Sequence edits in a minibinder against an archaeal DUF2283 protein

The starting design was a 65-residue minibinder that set a helix and an extended stretch of chain against the strands of its target, an archaeal DUF2283 domain-containing protein. All structures and effects described here were computed, with outcomes resting on predicted interfaces and not on measurement.

Target sequence: MKQLNITRSRKEYIIKDLKFNYDKLNDLLYVYRENSNVYTNIVVGEFHLEFDKEGEIVGMEILKASELLSEYGILKKSLENIENVSFKVVVNNNSLLVFLGINALNEEKSATITMSDIKSPIMQVVA

Starting binder sequence: SEAARRRALRDALEEIAYLARQFGLAALRPRIEIREVREGDERFLLVDAYYSSGTEIHPRAPIED

Backbone model:
Amino acid sequence: MKQLNITRSRKEYIIKDLKFNYDKLNDLLYVYRENSNVYTNIVVGEFHLEFDKEGEIVGMEILKASELLSEYGILKKSLENIENVSFKVVVNNNSLLVFLGINALNEEKSATITMSDIKSPIMQVVA
Amino acid sequence: SEAARRRALRDALEEIAYLARQFGLAALRPRIEIREVREGDERFLLVDAYYSSGTEIHPRAPIED
């Protein structure tokens, strides 16, 4: 039996200087990289991730943003007064984690968003 | 053309397989819906994959001759 030698690798994406738009009427937070072309959209619950053709994450749309982010101390008034946004993406064989950082009203707030389907018992270890 | 449409479908299915792997869905079979849409002079193949977990993957592949 041949065992593949898998080097565990962690892909980390730190996306800084992101553009953002908070749609107050629809409670939609959209965070994106300017001058990117979205090829694929992935929907996981209220989170829509946008990927370009090279497979890089170029945007994220959060539905019901004030409801979902309130448990992290990110309230509607914070979303209406965003100064800057960042997010860090950590990709493992079994998980996708998104750390959302928001600076608003002279405060730094963060939310950790785990994509639940990655915790499924069905995971492939071999690339 | 039919050849361009087939290439777009192949590209979209490859993208679905790639992202499904990153989200731990590679062993699952999605329900696939395919539509062609026109935006101005451009045509796109929408290949929507729906997984039983609730995850959806929606590539939008250009149909280019």

On the binder's first helix, E15 lay against target Y39 and T40, L19 against T40, I42 and F51, and F23 against I42, L96 and M115. Binder E56, N-terminal to H58 and R60 in the extended stretch, paired through its backbone with target V43, while those two paired with target N41 and Y39. Binder I57, P59 and A61 rested on the same strand, and binder S53 and T55 hydrogen-bonded to target D117.

The first variant combined G24I and I57T. Binder G24, in a loop, had no lasting contact with the target, whereas I57, in the third strand, lay on target I42. The variant ranked far worse than the start and could not be placed reliably on the target. Threonine may have weakened a hydrophobic contact, or isoleucine may have strained a loop that needed glycine.

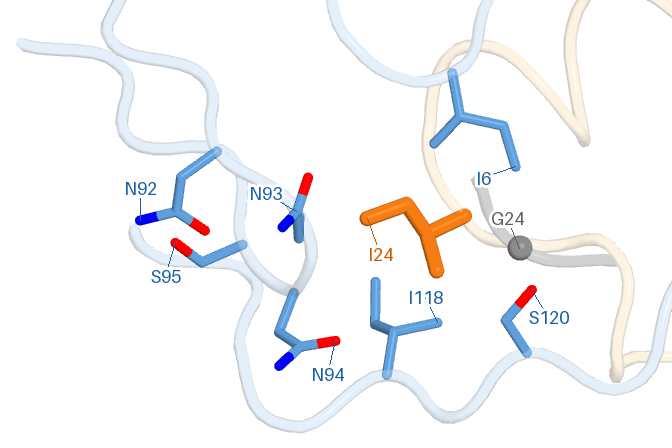
G24I near target N93, N94 and I118, with the old residue in gray, the new side chain in orange and target residues in blue. The close-ups each come from a single predicted structure, whose polar contacts are dashed; the discussion ignores those that don't recur across predictions.

T55V and H58N were then applied to the start. In the binder's third strand, T55 had bonded to target D117, and loop residue H58 had leaned on target N41 while pairing with its backbone. This variant ranked far better and became the current lead, carrying both edits forward. In a shifted pose, V55 met target I42 and V44, and N58 added a side-chain hydrogen bond to N41. Binder F23 traded target L96 for V91, L25 reached target K119 and S53 bonded to the backbone of target I118, while E15 lost its bond to target T40. Valine plausibly suited the nonpolar patch, although neither edit could be credited alone.

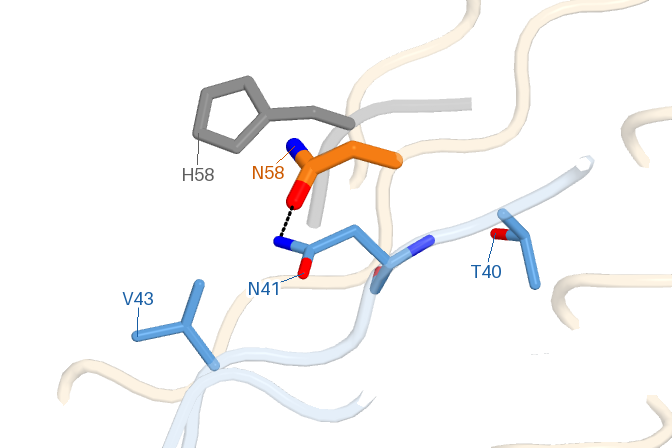
H58N beside target T40, N41 and V43.

S53N altered the binder loop serine that now bonded to target I118 and nestled against K119, S120 and P121. It ranked worse than the current lead. Asparagine kept the bond and the P121 contact but lost K119 and S120, suggesting that the smaller serine fitted this target loop more closely.

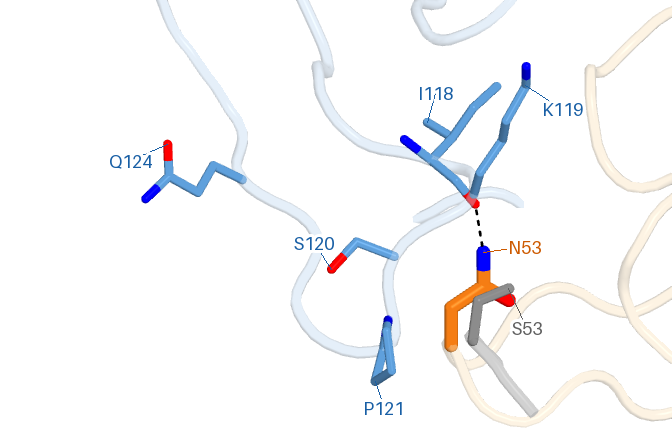
S53N beside target I118, K119, S120 and P121.

N58T replaced the binder asparagine that held target N41 through both backbone and side chain. The ranking was essentially unchanged, and the edit was not kept. Threonine retained only the backbone pairing. Binder E15 regained its bond to target T40, and binder L19 gained contact with target I42 as V55 lost it. The side-chain bond therefore seemed dispensable, or at least replaceable.

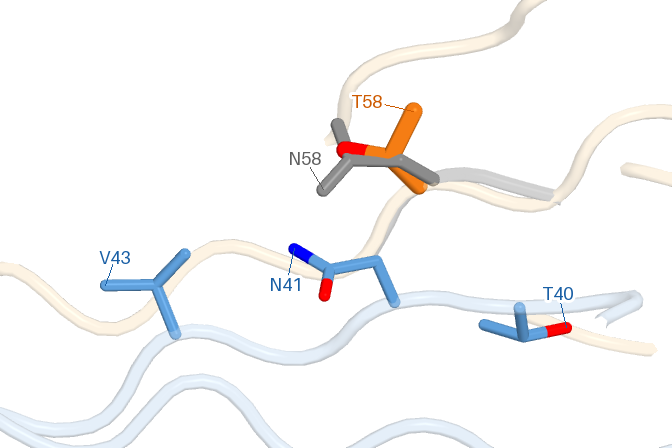
N58T with target T40, N41 and V43.

In the binder's third strand, E56W changed a residue that paired with target V43 and lay against it. The result ranked worse than the current lead. Tryptophan preserved both interactions, binder D11 gained a salt bridge to target K53, and N58 lost its side-chain bond to target N41. Since N58T had tolerated that loss, the contacts offered no clear explanation.

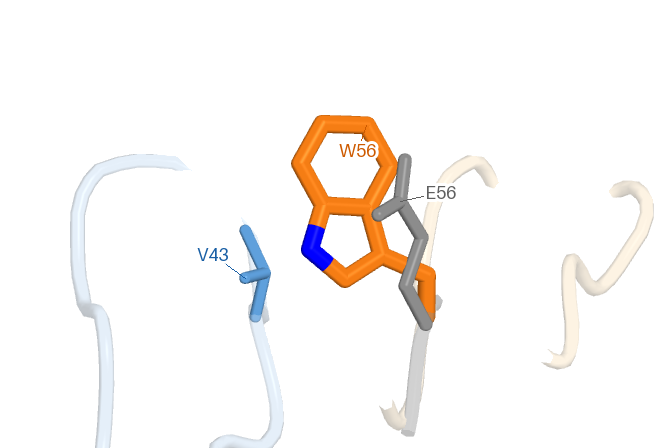
E56W next to target V43.

E56F and N58L together changed the binder residues paired with target V43 and N41. This combination ranked far worse than the current lead, and no dependable binding arrangement emerged. Two hydrophobic replacements may have been unfavorable along a partly exposed strand edge, but their separate effects were unknown.

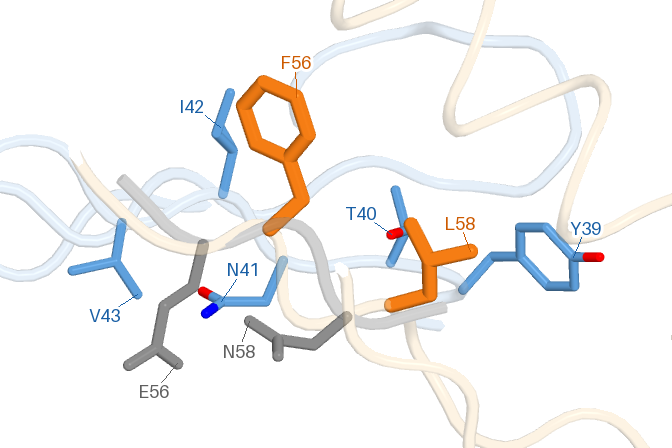
E56F and N58L laid onto the earlier design's pose, along target Y39 to V43.

E15F placed an aromatic ring on the binder's first helix, where glutamate had touched target Y39 and T40. It ranked better and was carried forward in the current lead. Phenylalanine kept both neighbors and extended to target F51, K53 and G55, while binder P59 gained contact with Y39. The ring probably covered this partly aromatic surface more fully than a charged side chain could.

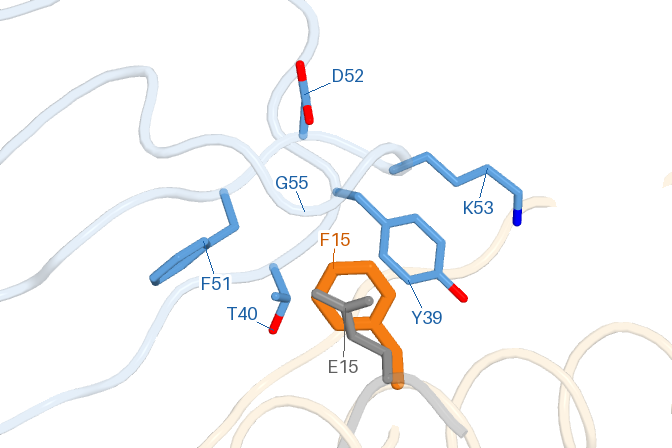
E15F among target Y39, T40, F51, K53 and G55.

The next variant joined Q22E with S53N. Binder Q22, on the first helix, had only grazed target V91, while S53 bonded to target I118 and touched K119 and S120. The pair ranked worse than the current lead. E22 brushed target K11, V91 and N93, and N53 kept its bond but exchanged K119 and S120 for P121. Binder L28 lost target K119, and Y18 gained target L4. The earlier result for S53N suggested that it contributed here.

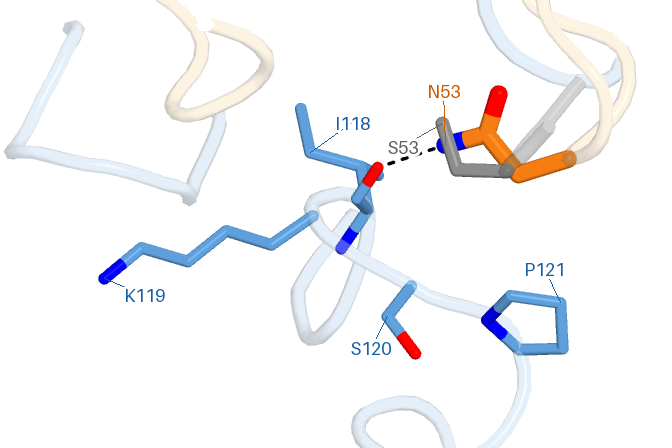
S53N against the target loop from I118 to P121.

L19Y enlarged a residue of the binder's first helix that rested on target F51. The variant ranked far worse than the current lead. Tyrosine touched target I42 and F51 and bonded to the backbone of G55, but binder F15 lost target T40, F51 and G55. The larger ring apparently won its contacts by displacing its neighbor one helical turn away.

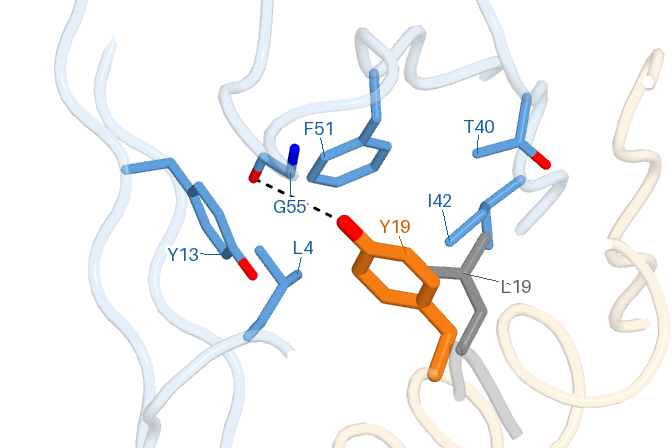
L19Y among target T40, I42, F51 and G55.

Earlier in that helix, D11W replaced the aspartate that formed a salt bridge with target K53. It ranked worse than the current lead. Tryptophan lay against target M1, Y39 and K53, and binder P62 reached Y39. However, binder F15 lost Y39 and K53, and N58 lost a backbone hydrogen bond to target T40. The new packing probably did not repay the missing charge pair and the disturbance to F15.

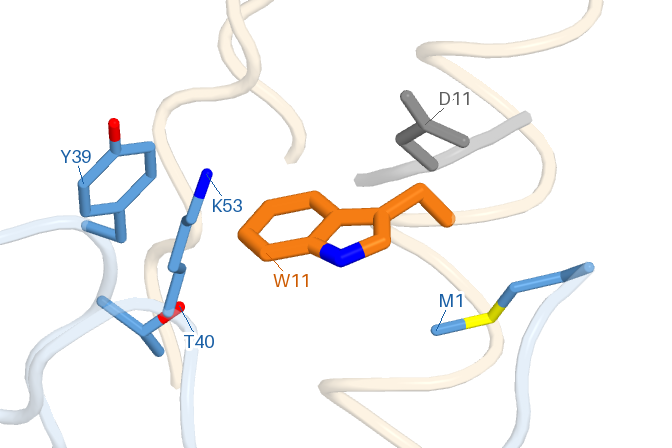
D11W with target M1, Y39, T40 and K53.

A26E, in a binder loop, and F44Y, in its second strand, changed residues without persistent target contacts. The variant ranked about level with the current lead and was not retained. Neither new side chain engaged the target, which likely explained the neutral result.

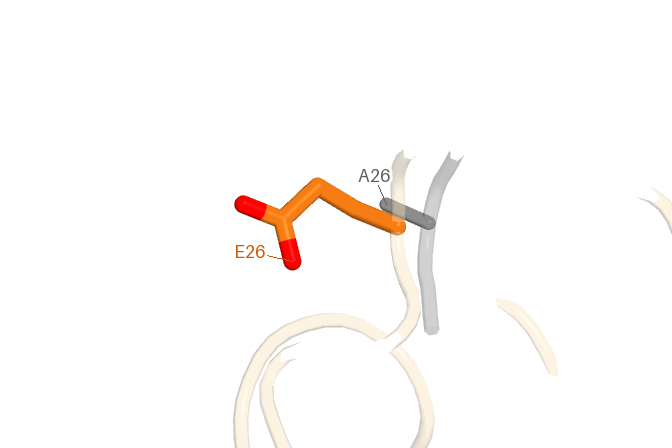
A26E, with no target residue near enough to be drawn.

F23Y added a hydroxyl to the binder helix residue surrounded by target I42, V44, L49, F51, V91 and I118. Relative to the current lead, it ranked far worse. Tyrosine kept I42 and V91 and reached L96 but lost the others, and binder N58 lost its side-chain bond to target N41. The hydrophobic pocket seemed unable to accommodate the polar group without the ring moving.

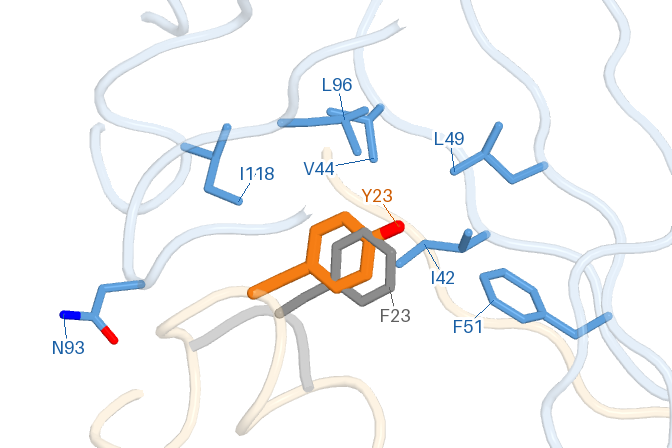
F23Y among target I42, V44, L49, F51, L96 and I118.

Another variant paired A3E with S53N. Binder A3, early in the first helix, made no regular target contact, while S53 engaged target I118, K119 and S120. It ranked worse than the current lead. E3 stayed clear of the target, and N53 kept only the I118 bond. Binder L25 and L28 both lost target K119, although Y18 gained target I6. A poorer fit of asparagine at the loop was again the likeliest cause.

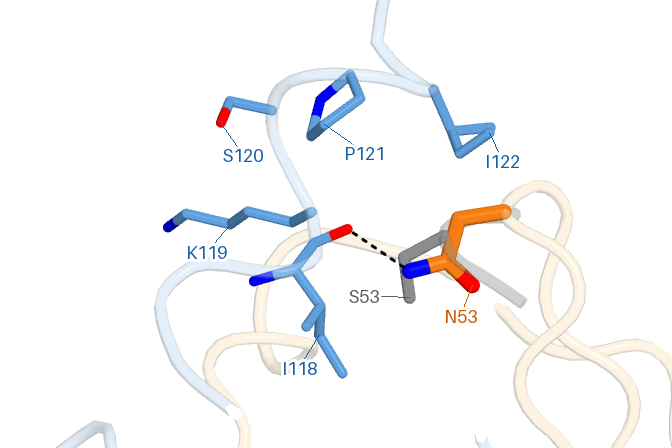
S53N alongside target I118 to I122.

L19I substituted an isomer for the binder leucine lying on target F51. This edit ranked far worse than the current lead. Isoleucine still touched F51 and added target I42, so the contacts did not account for the drop. Branching close to the backbone may have suited the helix or the local packing less well.

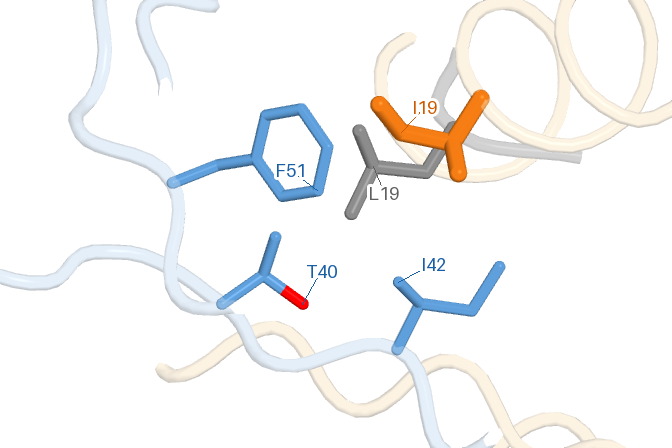
L19I near target T40, I42 and F51.

F23A removed the binder ring from the pocket around target I42, L49 and F51. The variant ranked far worse than the current lead, and its placement on the target became uncertain. Alanine presumably left the pocket unfilled, which together with F23Y suggested a need for both bulk and nonpolar character.

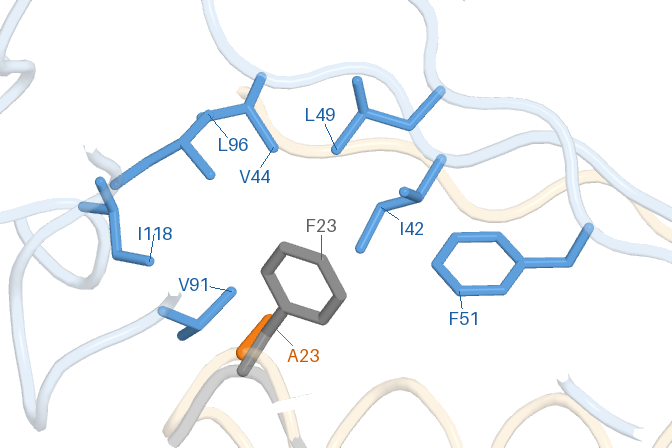
F23A laid onto the earlier design's pose, among target I42, V44, L49, F51 and V91.

L28W and S52Y changed binder loop residues, of which L28 had rested on target K119 and S52 had only skimmed target P121. Together they ranked worse than the current lead. Y52 settled against P121, but W28 scarcely reached K119. The loss may have outweighed the gain, though the edits were not tested separately.

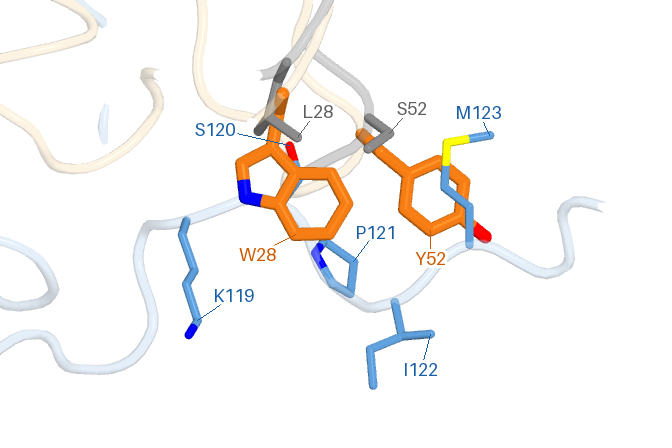
S52Y and L28W near target K119, S120 and P121.

I57N and R60M altered binder strand residues that, respectively, lay on target I42 and paired with the backbone of target Y39. The variant ranked far worse than the current lead and yielded no trustworthy pose. As with I57T, a polar residue at position 57 may have spoiled the packing on I42, but a second edit was present in both cases.

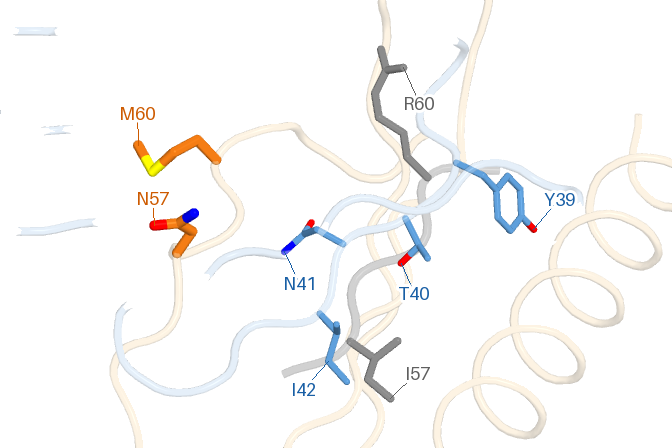
I57N and R60M laid onto the earlier design's pose, along target Y39 to I42.

The best design overall carried E15F, T55V and H58N. It ranked far better than the start, and its interface was predicted with confidence.

Final binder sequence: SEAARRRALRDALEFIAYLARQFGLAALRPRIEIREVREGDERFLLVDAYYSSGVEINPRAPIED

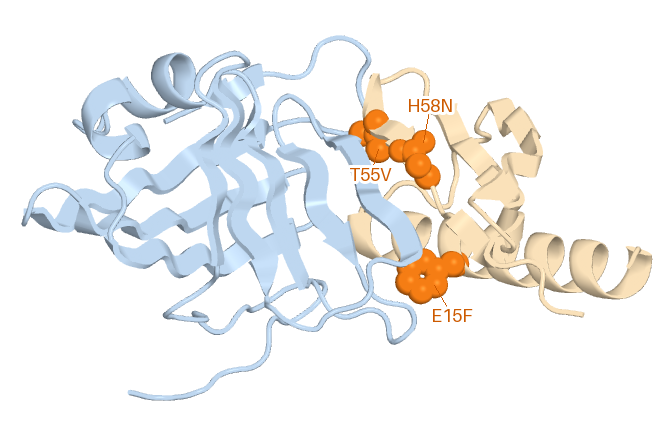
The final complex, with the target in pale blue, the binder in pale orange and side chains that differ from the start as orange spheres.

Taken together, the predictions favored a binder that paired its backbone with target Y39, N41 and V43 and covered the adjoining hydrophobic surface with closely fitted side chains. On the binder helix, this meant phenylalanine at 23 for the pocket around target I42, L49 and V91, leucine at 19 against target F51, and phenylalanine at 15 across target Y39, T40 and F51. Along the paired strand, it meant nonpolar V55 and I57 facing target I42, although that evidence came from double edits. Binder position 56 did better with glutamate than tryptophan, and position 58 accepted either asparagine or threonine. At the margins, the predictions favored a small serine at binder 53 against the target's I118 to S120 loop, and aspartate at binder 11 opposite target K53.

The changes to avoid, by the same predictions, were adding a hydroxyl to binder F23 or removing its ring, reshaping L19, enlarging S53 to asparagine, putting tryptophan at 11 or 56, and probably making position 57 polar. Additional contacts were no guarantee of stronger predicted binding, especially when they came at the expense of a well-seated neighbor.